Designing a nanobody against a DUF3168 domain-containing protein

The target is a DUF3168 domain-containing protein from Hyphomicrobiales: MSAPSHELVGLATARLRTYAPLTALIGANRVFLRVPDEERPPYVAMGEAVTRRSDVTCRRSTTVDLTVHAYSISSNSLQDVRAIADAVATALHDYPLALPTKRLVTLEHHGERVFYDVDGITGHAVVDFAAIIETP

The starting nanobody, numbered sequentially along its chain: EVQLVESGGGLVQAGESLRLSCAASGSISDLYLAGWYRQPPGKQREGVAAITDDGSTDYAESVKGRFAISKANAKNTVYLQMNSLRPEDTAVYYCKVFTASNDYWGQGTQVTVSS

In silico complex, binder last:
Amino acid sequence: MSAPSHELVGLATARLRTYAPLTALIGANRVFLRVPDEERPPYVAMGEAVTRRSDVTCRRSTTVDLTVHAYSISSNSLQDVRAIADAVATALHDYPLALPTKRLVTLEHHGERVFYDVDGITGHAVVDFAAIIETP
Amino acid sequence: EVQLVESGGGLVQAGESLRLSCAASGSISDLYLAGWYRQPPGKQREGVAAITDDGSTDYAESVKGRFAISKANAKNTVYLQMNSLRPEDTAVYYCKVFTASNDYWGQGTQVTVSS
Repeated sequence: MSAPSHELVGLATARLRTYAPLTALIGANRVFLRVPDEERPPYVAMGEAVTRRSDVTCRRSTTVDLTVHAYSISSNSLQDVRAIADAVATALHDYPLALPTKRLVTLEHHGERVFYDVDGITGHAVVDFAAIIETP
Repeated sequence: EVQLVESGGGLVQAGESLRLSCAASGSISDLYLAGWYRQPPGKQREGVAAITDDGSTDYAESVKGRFAISKANAKNTVYLQMNSLRPEDTAVYYCKVFTASNDYWGQGTQVTVSS
């Protein structure tokens, strides 16, 4: 049995890889499930997917909290990484991902945090989502 | 650049079996998820089966018990074994592979099941 989070992460990644406003900002093939060694910004990396079992109804449903990370190097401001985060949020919010064996009920953008990483030069955004997924 | 080629489709009678292959032109050792979808005539594309990188599988309810998804990493190939075929299984079948860096669709293979 494939985990609901596994299908969610895969399909969300594929959506981001094909969302033109995002690829215009970061380039083609720059959304990673696992970031290559020594990869240089800008790029987007899929973050944690935390599964919570929560349902007492006759339908089985799972809540998955998903984070997506964006990185950009800009010596002047966080504006570049904020634009990437906005594109990520827009790409996924309410987007009807066609999961192969599960049904996506909702996918909602819940907010983001934008800051410089510890190196002081890499802009970093953490974009938060919540999904409700039903298994038939 | 990886390309996926589906094969194994065709015309069969109800109750017969087919095995679809989705062969990748390059390595898919970093596969995260693979799936089969199908699009019946005049209907929306629907999910059929999924296999994860750790080998876990799942299926749409309509095919559970009749279809089996598998992979052979050494051959860069994903398979769909379709048993006890029904006319309702008539569709164009597509494979989709999701990797660490990219995702790919096949071009599709027609399966037609006559009664």

All structures and binding outcomes here are computed predictions, not laboratory measurements.

Step 1. Should the binder carry Asp58Tyr in CDR2, its predicted affinity will fall. Asp58 forms a salt bridge with target Lys102 and rests against Met1 and Thr101. Tyrosine touches Ala3 and Thr101, but being neutral, it cannot replace the salt bridge. Binder Thr57 also loses its backbone hydrogen bond to target Met1, and binder Thr52 its contact with Ser2. The starting design remains the parent.

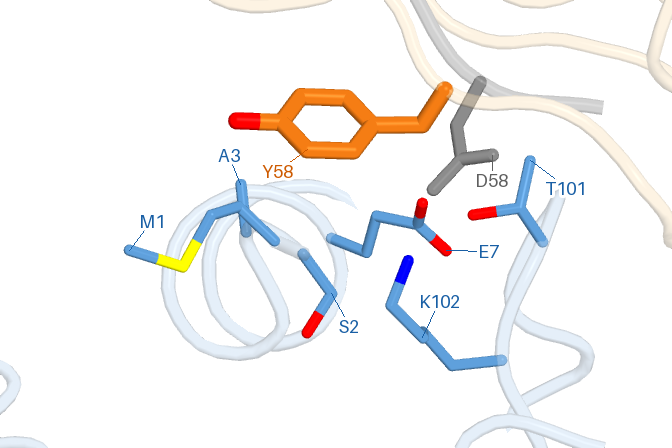
Asp58Tyr near target Met1, Ala3, Thr101 and Lys102, with the old side chain gray, the new one orange and the target's residues blue. Here and below, any dashes link polar atoms that lie close in one sampled model; the text follows the consensus of the predictions, so the two can differ.

Step 2. By the model's reckoning, the Tyr59Phe variant binds about as well as the parent. Either ring at this CDR2 position only grazes target Thr101, so the hydroxyl appears to contribute little. Tyr59 stays.

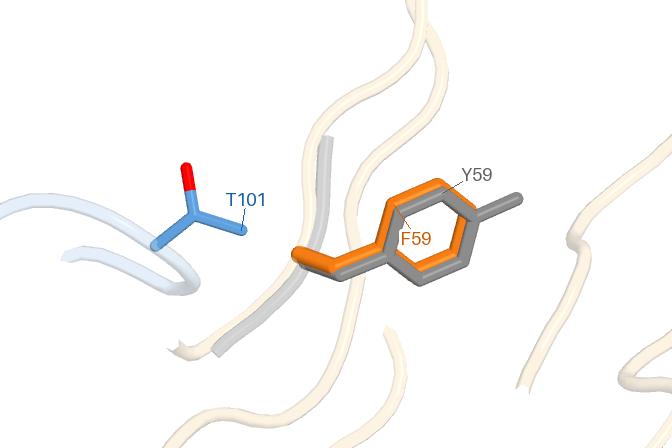
Tyr59Phe beside target Thr101.

Step 3. Evaluated next, Tyr59Ser is predicted to bind more strongly than the parent. Serine brushes target Thr101 as lightly as tyrosine does, so the contacts do not explain the gain. This variant becomes the parent.

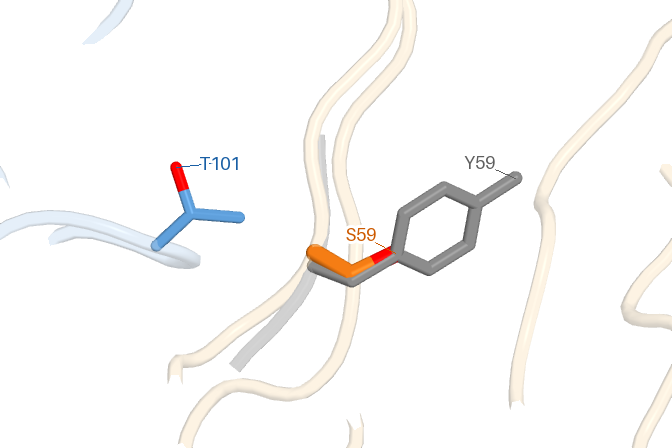
Tyr59Ser beside target Thr101.

Step 4. With Ser101Tyr in CDR3, the binder's predicted affinity rises. Serine offers only a backbone hydrogen bond to target Arg17. Tyrosine keeps that bond and lays its ring against Phe32 and Pro36 in a target loop. Aromatic rings pack well against both phenylalanine and proline, which probably accounts for the gain. The mutation is carried forward.

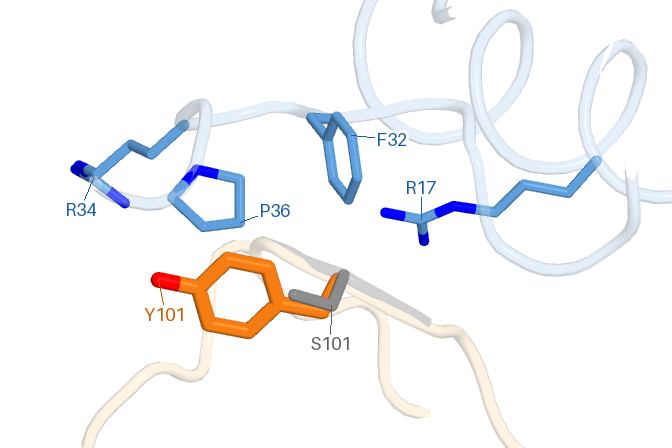
Ser101Tyr with target Arg17, Phe32, Arg34 and Pro36.

Step 5. The model rates the Asp54Lys variant about level with the parent. Neither side chain makes lasting contact with the target from this CDR2 position, which may be why reversing the charge matters so little. A salt bridge appears elsewhere, between binder Asp30 and target Arg34, without a net benefit. Asp54 is kept.

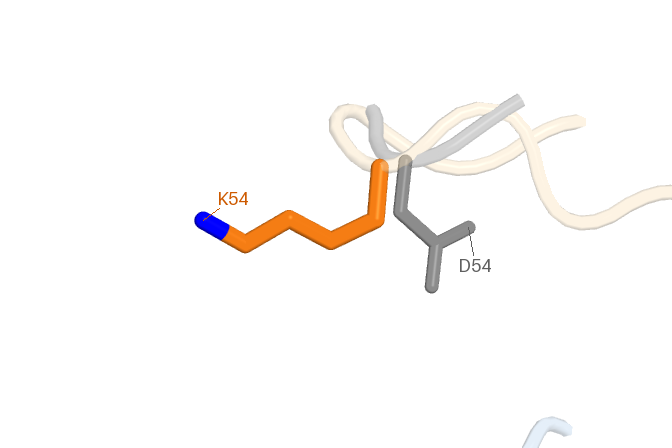
Asp54Lys, with no target residue close enough to be drawn.

Step 6. On evaluation, Asp103Ser in CDR3 is expected to bind about as strongly as the parent. Aspartate sits against Ala14 of the target helix and forms a salt bridge with Arg17. Serine retains the Ala14 contact and hydrogen-bonds to Arg17, while binder Trp105 now also reaches Ala14. These contacts may make up for the missing charge. The parent is unchanged.

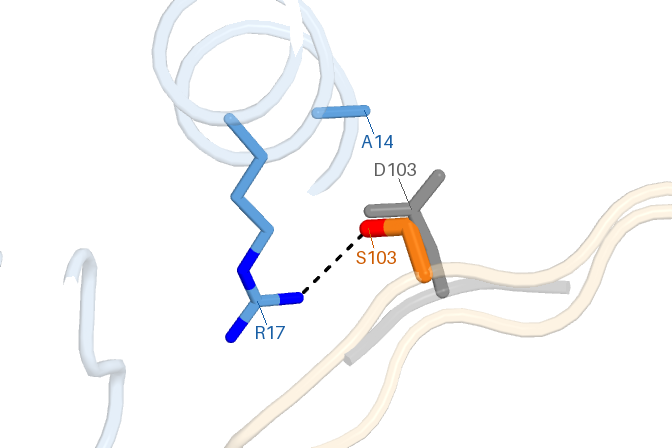
Asp103Ser with target Ala14 and Arg17.

Step 7. Should the binder carry Tyr101Gly, its computed affinity will drop. Glycine preserves the backbone hydrogen bond to target Arg17 but has no side chain to cover Phe32 and Pro36. Serine and glycine both miss this patch and both trail tyrosine, which supports the idea that the ring's packing is what helps. Tyr101 stays.

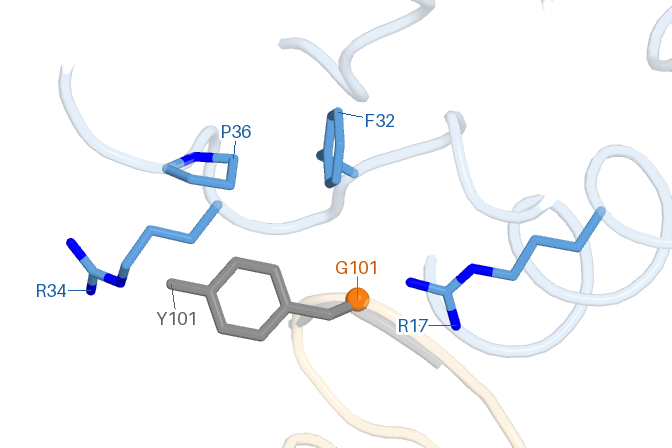
Tyr101Gly with target Arg17, Phe32, Arg34 and Pro36.

Step 8. By the model's reckoning, the Leu33Tyr variant is a far weaker binder than the parent. Binder Leu33, in CDR1, lies against Glu7 of the target helix. With tyrosine there, the complex cannot be placed reliably, so its new contacts are unknown. The larger, stiffer side chain may not fit against the helix, though that is only an inference. Leucine is retained.

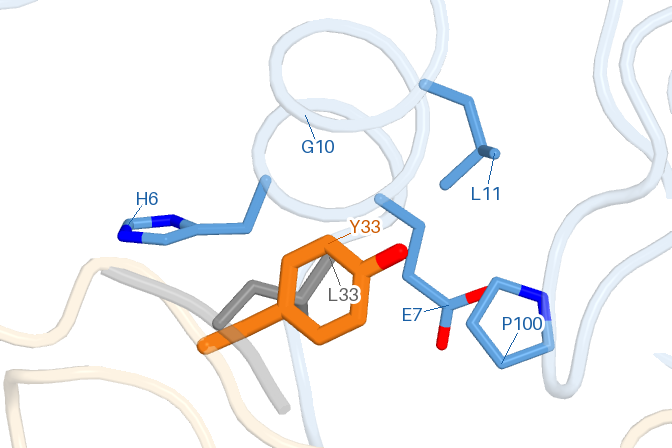
Leu33Tyr near target His6, Glu7, Gly10, Leu11 and Pro100.

Step 9. Evaluated in turn, Ser59Gly is predicted to match the parent, or nearly so. Glycine, like serine, makes only glancing contact with target Thr101. Both small residues fare better here than the aromatic ones, although the contacts offer no reason why. Ser59 remains.

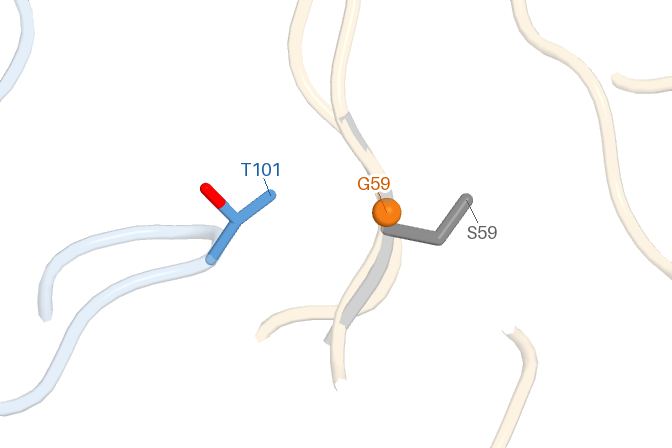
Ser59Gly beside target Thr101.

Step 10. If Asp58Tyr is made in the current parent, which carries Ser59 and Tyr101, predicted affinity falls. Tyrosine again touches target Ala3 and Thr101 while giving up Met1 and the salt bridge to Lys102. This time no contacts are lost elsewhere, which points more directly to aspartate's own interactions as the cause. Asp58 stays.

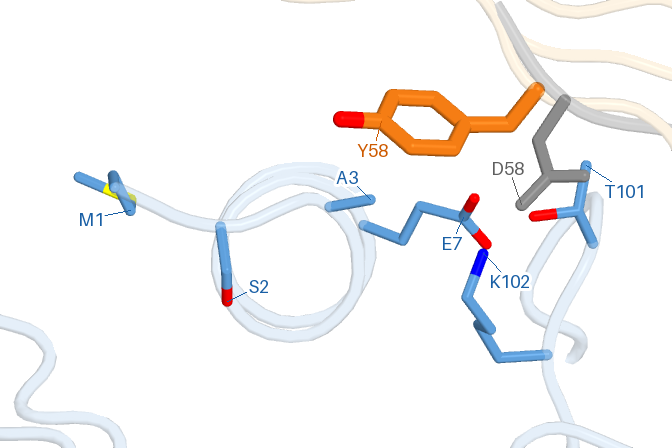
Asp58Tyr in the current parent, near target Met1, Ala3, Thr101 and Lys102.

Step 11. In the model, the Asn102His variant is about as good a binder as the parent. This CDR3 residue hydrogen-bonds to target Arg17 through its backbone, which histidine does just as asparagine does. The ring adds contact with target Asn29, to little apparent effect. The mutation is not kept.

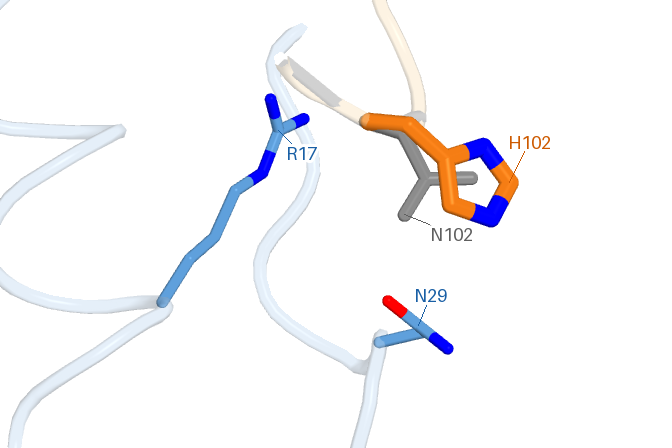
Asn102His with target Arg17 and Asn29.

Step 12. When evaluated, Phe98Gln in CDR3 has roughly the parent's predicted affinity. Phenylalanine covers Gly10, Leu11 and Ala14, a nonpolar stretch of the target helix. Glutamine touches target Gly10 and Leu33 and hydrogen-bonds to the Gly10 backbone. Binder Tyr32 gains a hydrogen bond to the target's His6 backbone. Meanwhile, binder Tyr37 and Asp53 lose their hydrogen bonds to target Ala98 and His6, respectively, and binder Leu33 leaves Glu7. Gains and losses seem to cancel, and the parent stands.

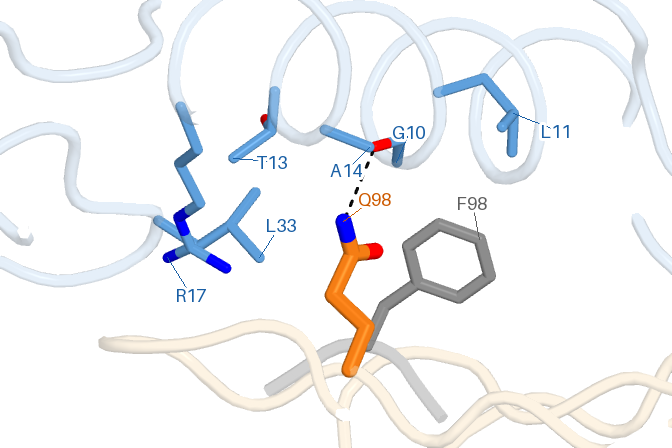
Phe98Gln with target Gly10, Leu11, Ala14 and Leu33.

Step 13. Should the binder carry Tyr32Leu in CDR1, its predicted affinity will fall sharply. Tyrosine spans target His6, Val9 and Gly10 on the helix and Leu33 in a loop, whereas leucine reaches only that loop residue. Hydrogen bonds also vanish between binder Val48 and target Pro100, binder Asp53 and target His6, and binder Thr99 and target Arg17. Such scattered losses suggest that the broad ring helps seat the whole nanobody. Tyr32 is retained.

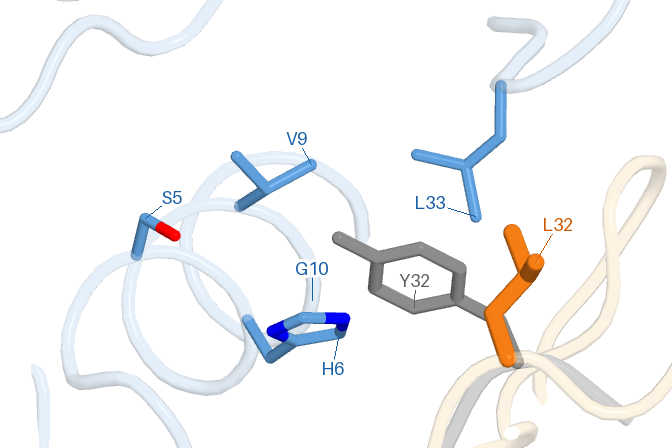
Tyr32Leu with target His6, Val9, Gly10 and Leu33.

Step 14. By the model's reckoning, the Phe98Ile variant is a stronger binder than the parent. Isoleucine keeps the packing on target Gly10 and Leu11 but gives up Ala14. A compact, nonpolar side chain may fit this helix face better than either phenylalanine or glutamine, though the contacts alone do not show why. This variant becomes the parent.

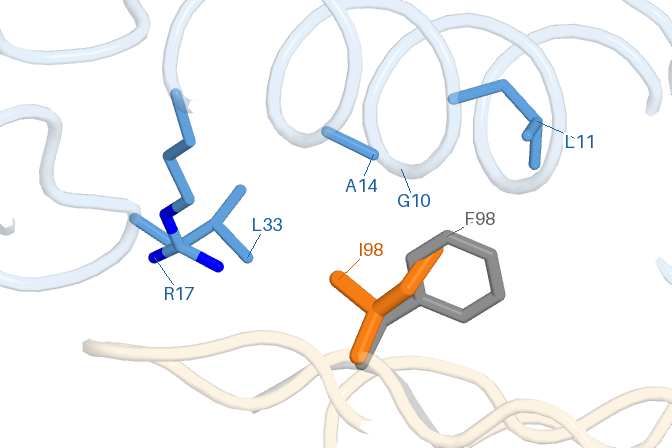
Phe98Ile with target Gly10, Leu11 and Ala14.

Step 15. Evaluated against this parent, Asp103Glu is predicted to bind more weakly. Glutamate still touches target Ala14, as binder Ile98 now does too, but the salt bridge to Arg17 is gone. The charge is unchanged, so the extra methylene probably misplaces the carboxylate. Serine, which holds level in step 6, is short and keeps a bond to Arg17. Asp103 stays.

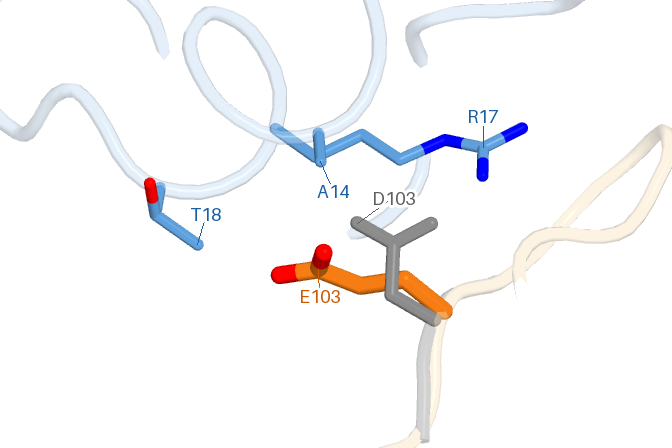
Asp103Glu with target Ala14, Arg17 and Thr18.

The best design overall carries Tyr59Ser, Ser101Tyr and Phe98Ile. It is predicted to bind far better than the starting nanobody, and its interface is modelled with confidence.

Its sequence is: EVQLVESGGGLVQAGESLRLSCAASGSISDLYLAGWYRQPPGKQREGVAAITDDGSTDSAESVKGRFAISKANAKNTVYLQMNSLRPEDTAVYYCKVITAYNDYWGQGTQVTVSS

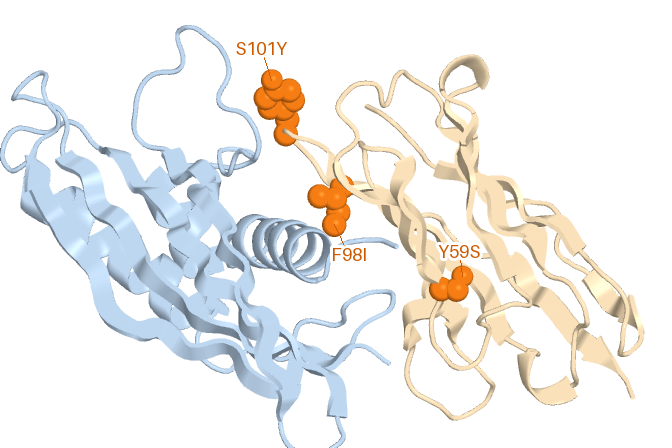
The final complex, with the target pale blue, the binder pale orange and the side chains that differ from the start as orange spheres.

For this target, the predictions favor close packing along the helix from His6 to Arg17. That calls for a broad aromatic ring at binder position 32, leucine at 33 and a compact hydrophobic residue such as isoleucine at 98. At the far end, target Arg17 hydrogen-bonds to the CDR3 backbone and suits a short polar partner, aspartate or serine, at binder position 103.

Against the target's loops, the predictions favor tyrosine at binder position 101 to cover Phe32 and Pro36, and aspartate at 58 to pair with Lys102. Binder position 59 does best with a small residue, while 54 and 102 tolerate the substitutions tried. The changes to avoid most are replacing the ring at 32 with leucine and placing tyrosine at 33. Tyrosine at 58, glycine at 101 and glutamate at 103 carry smaller predicted costs.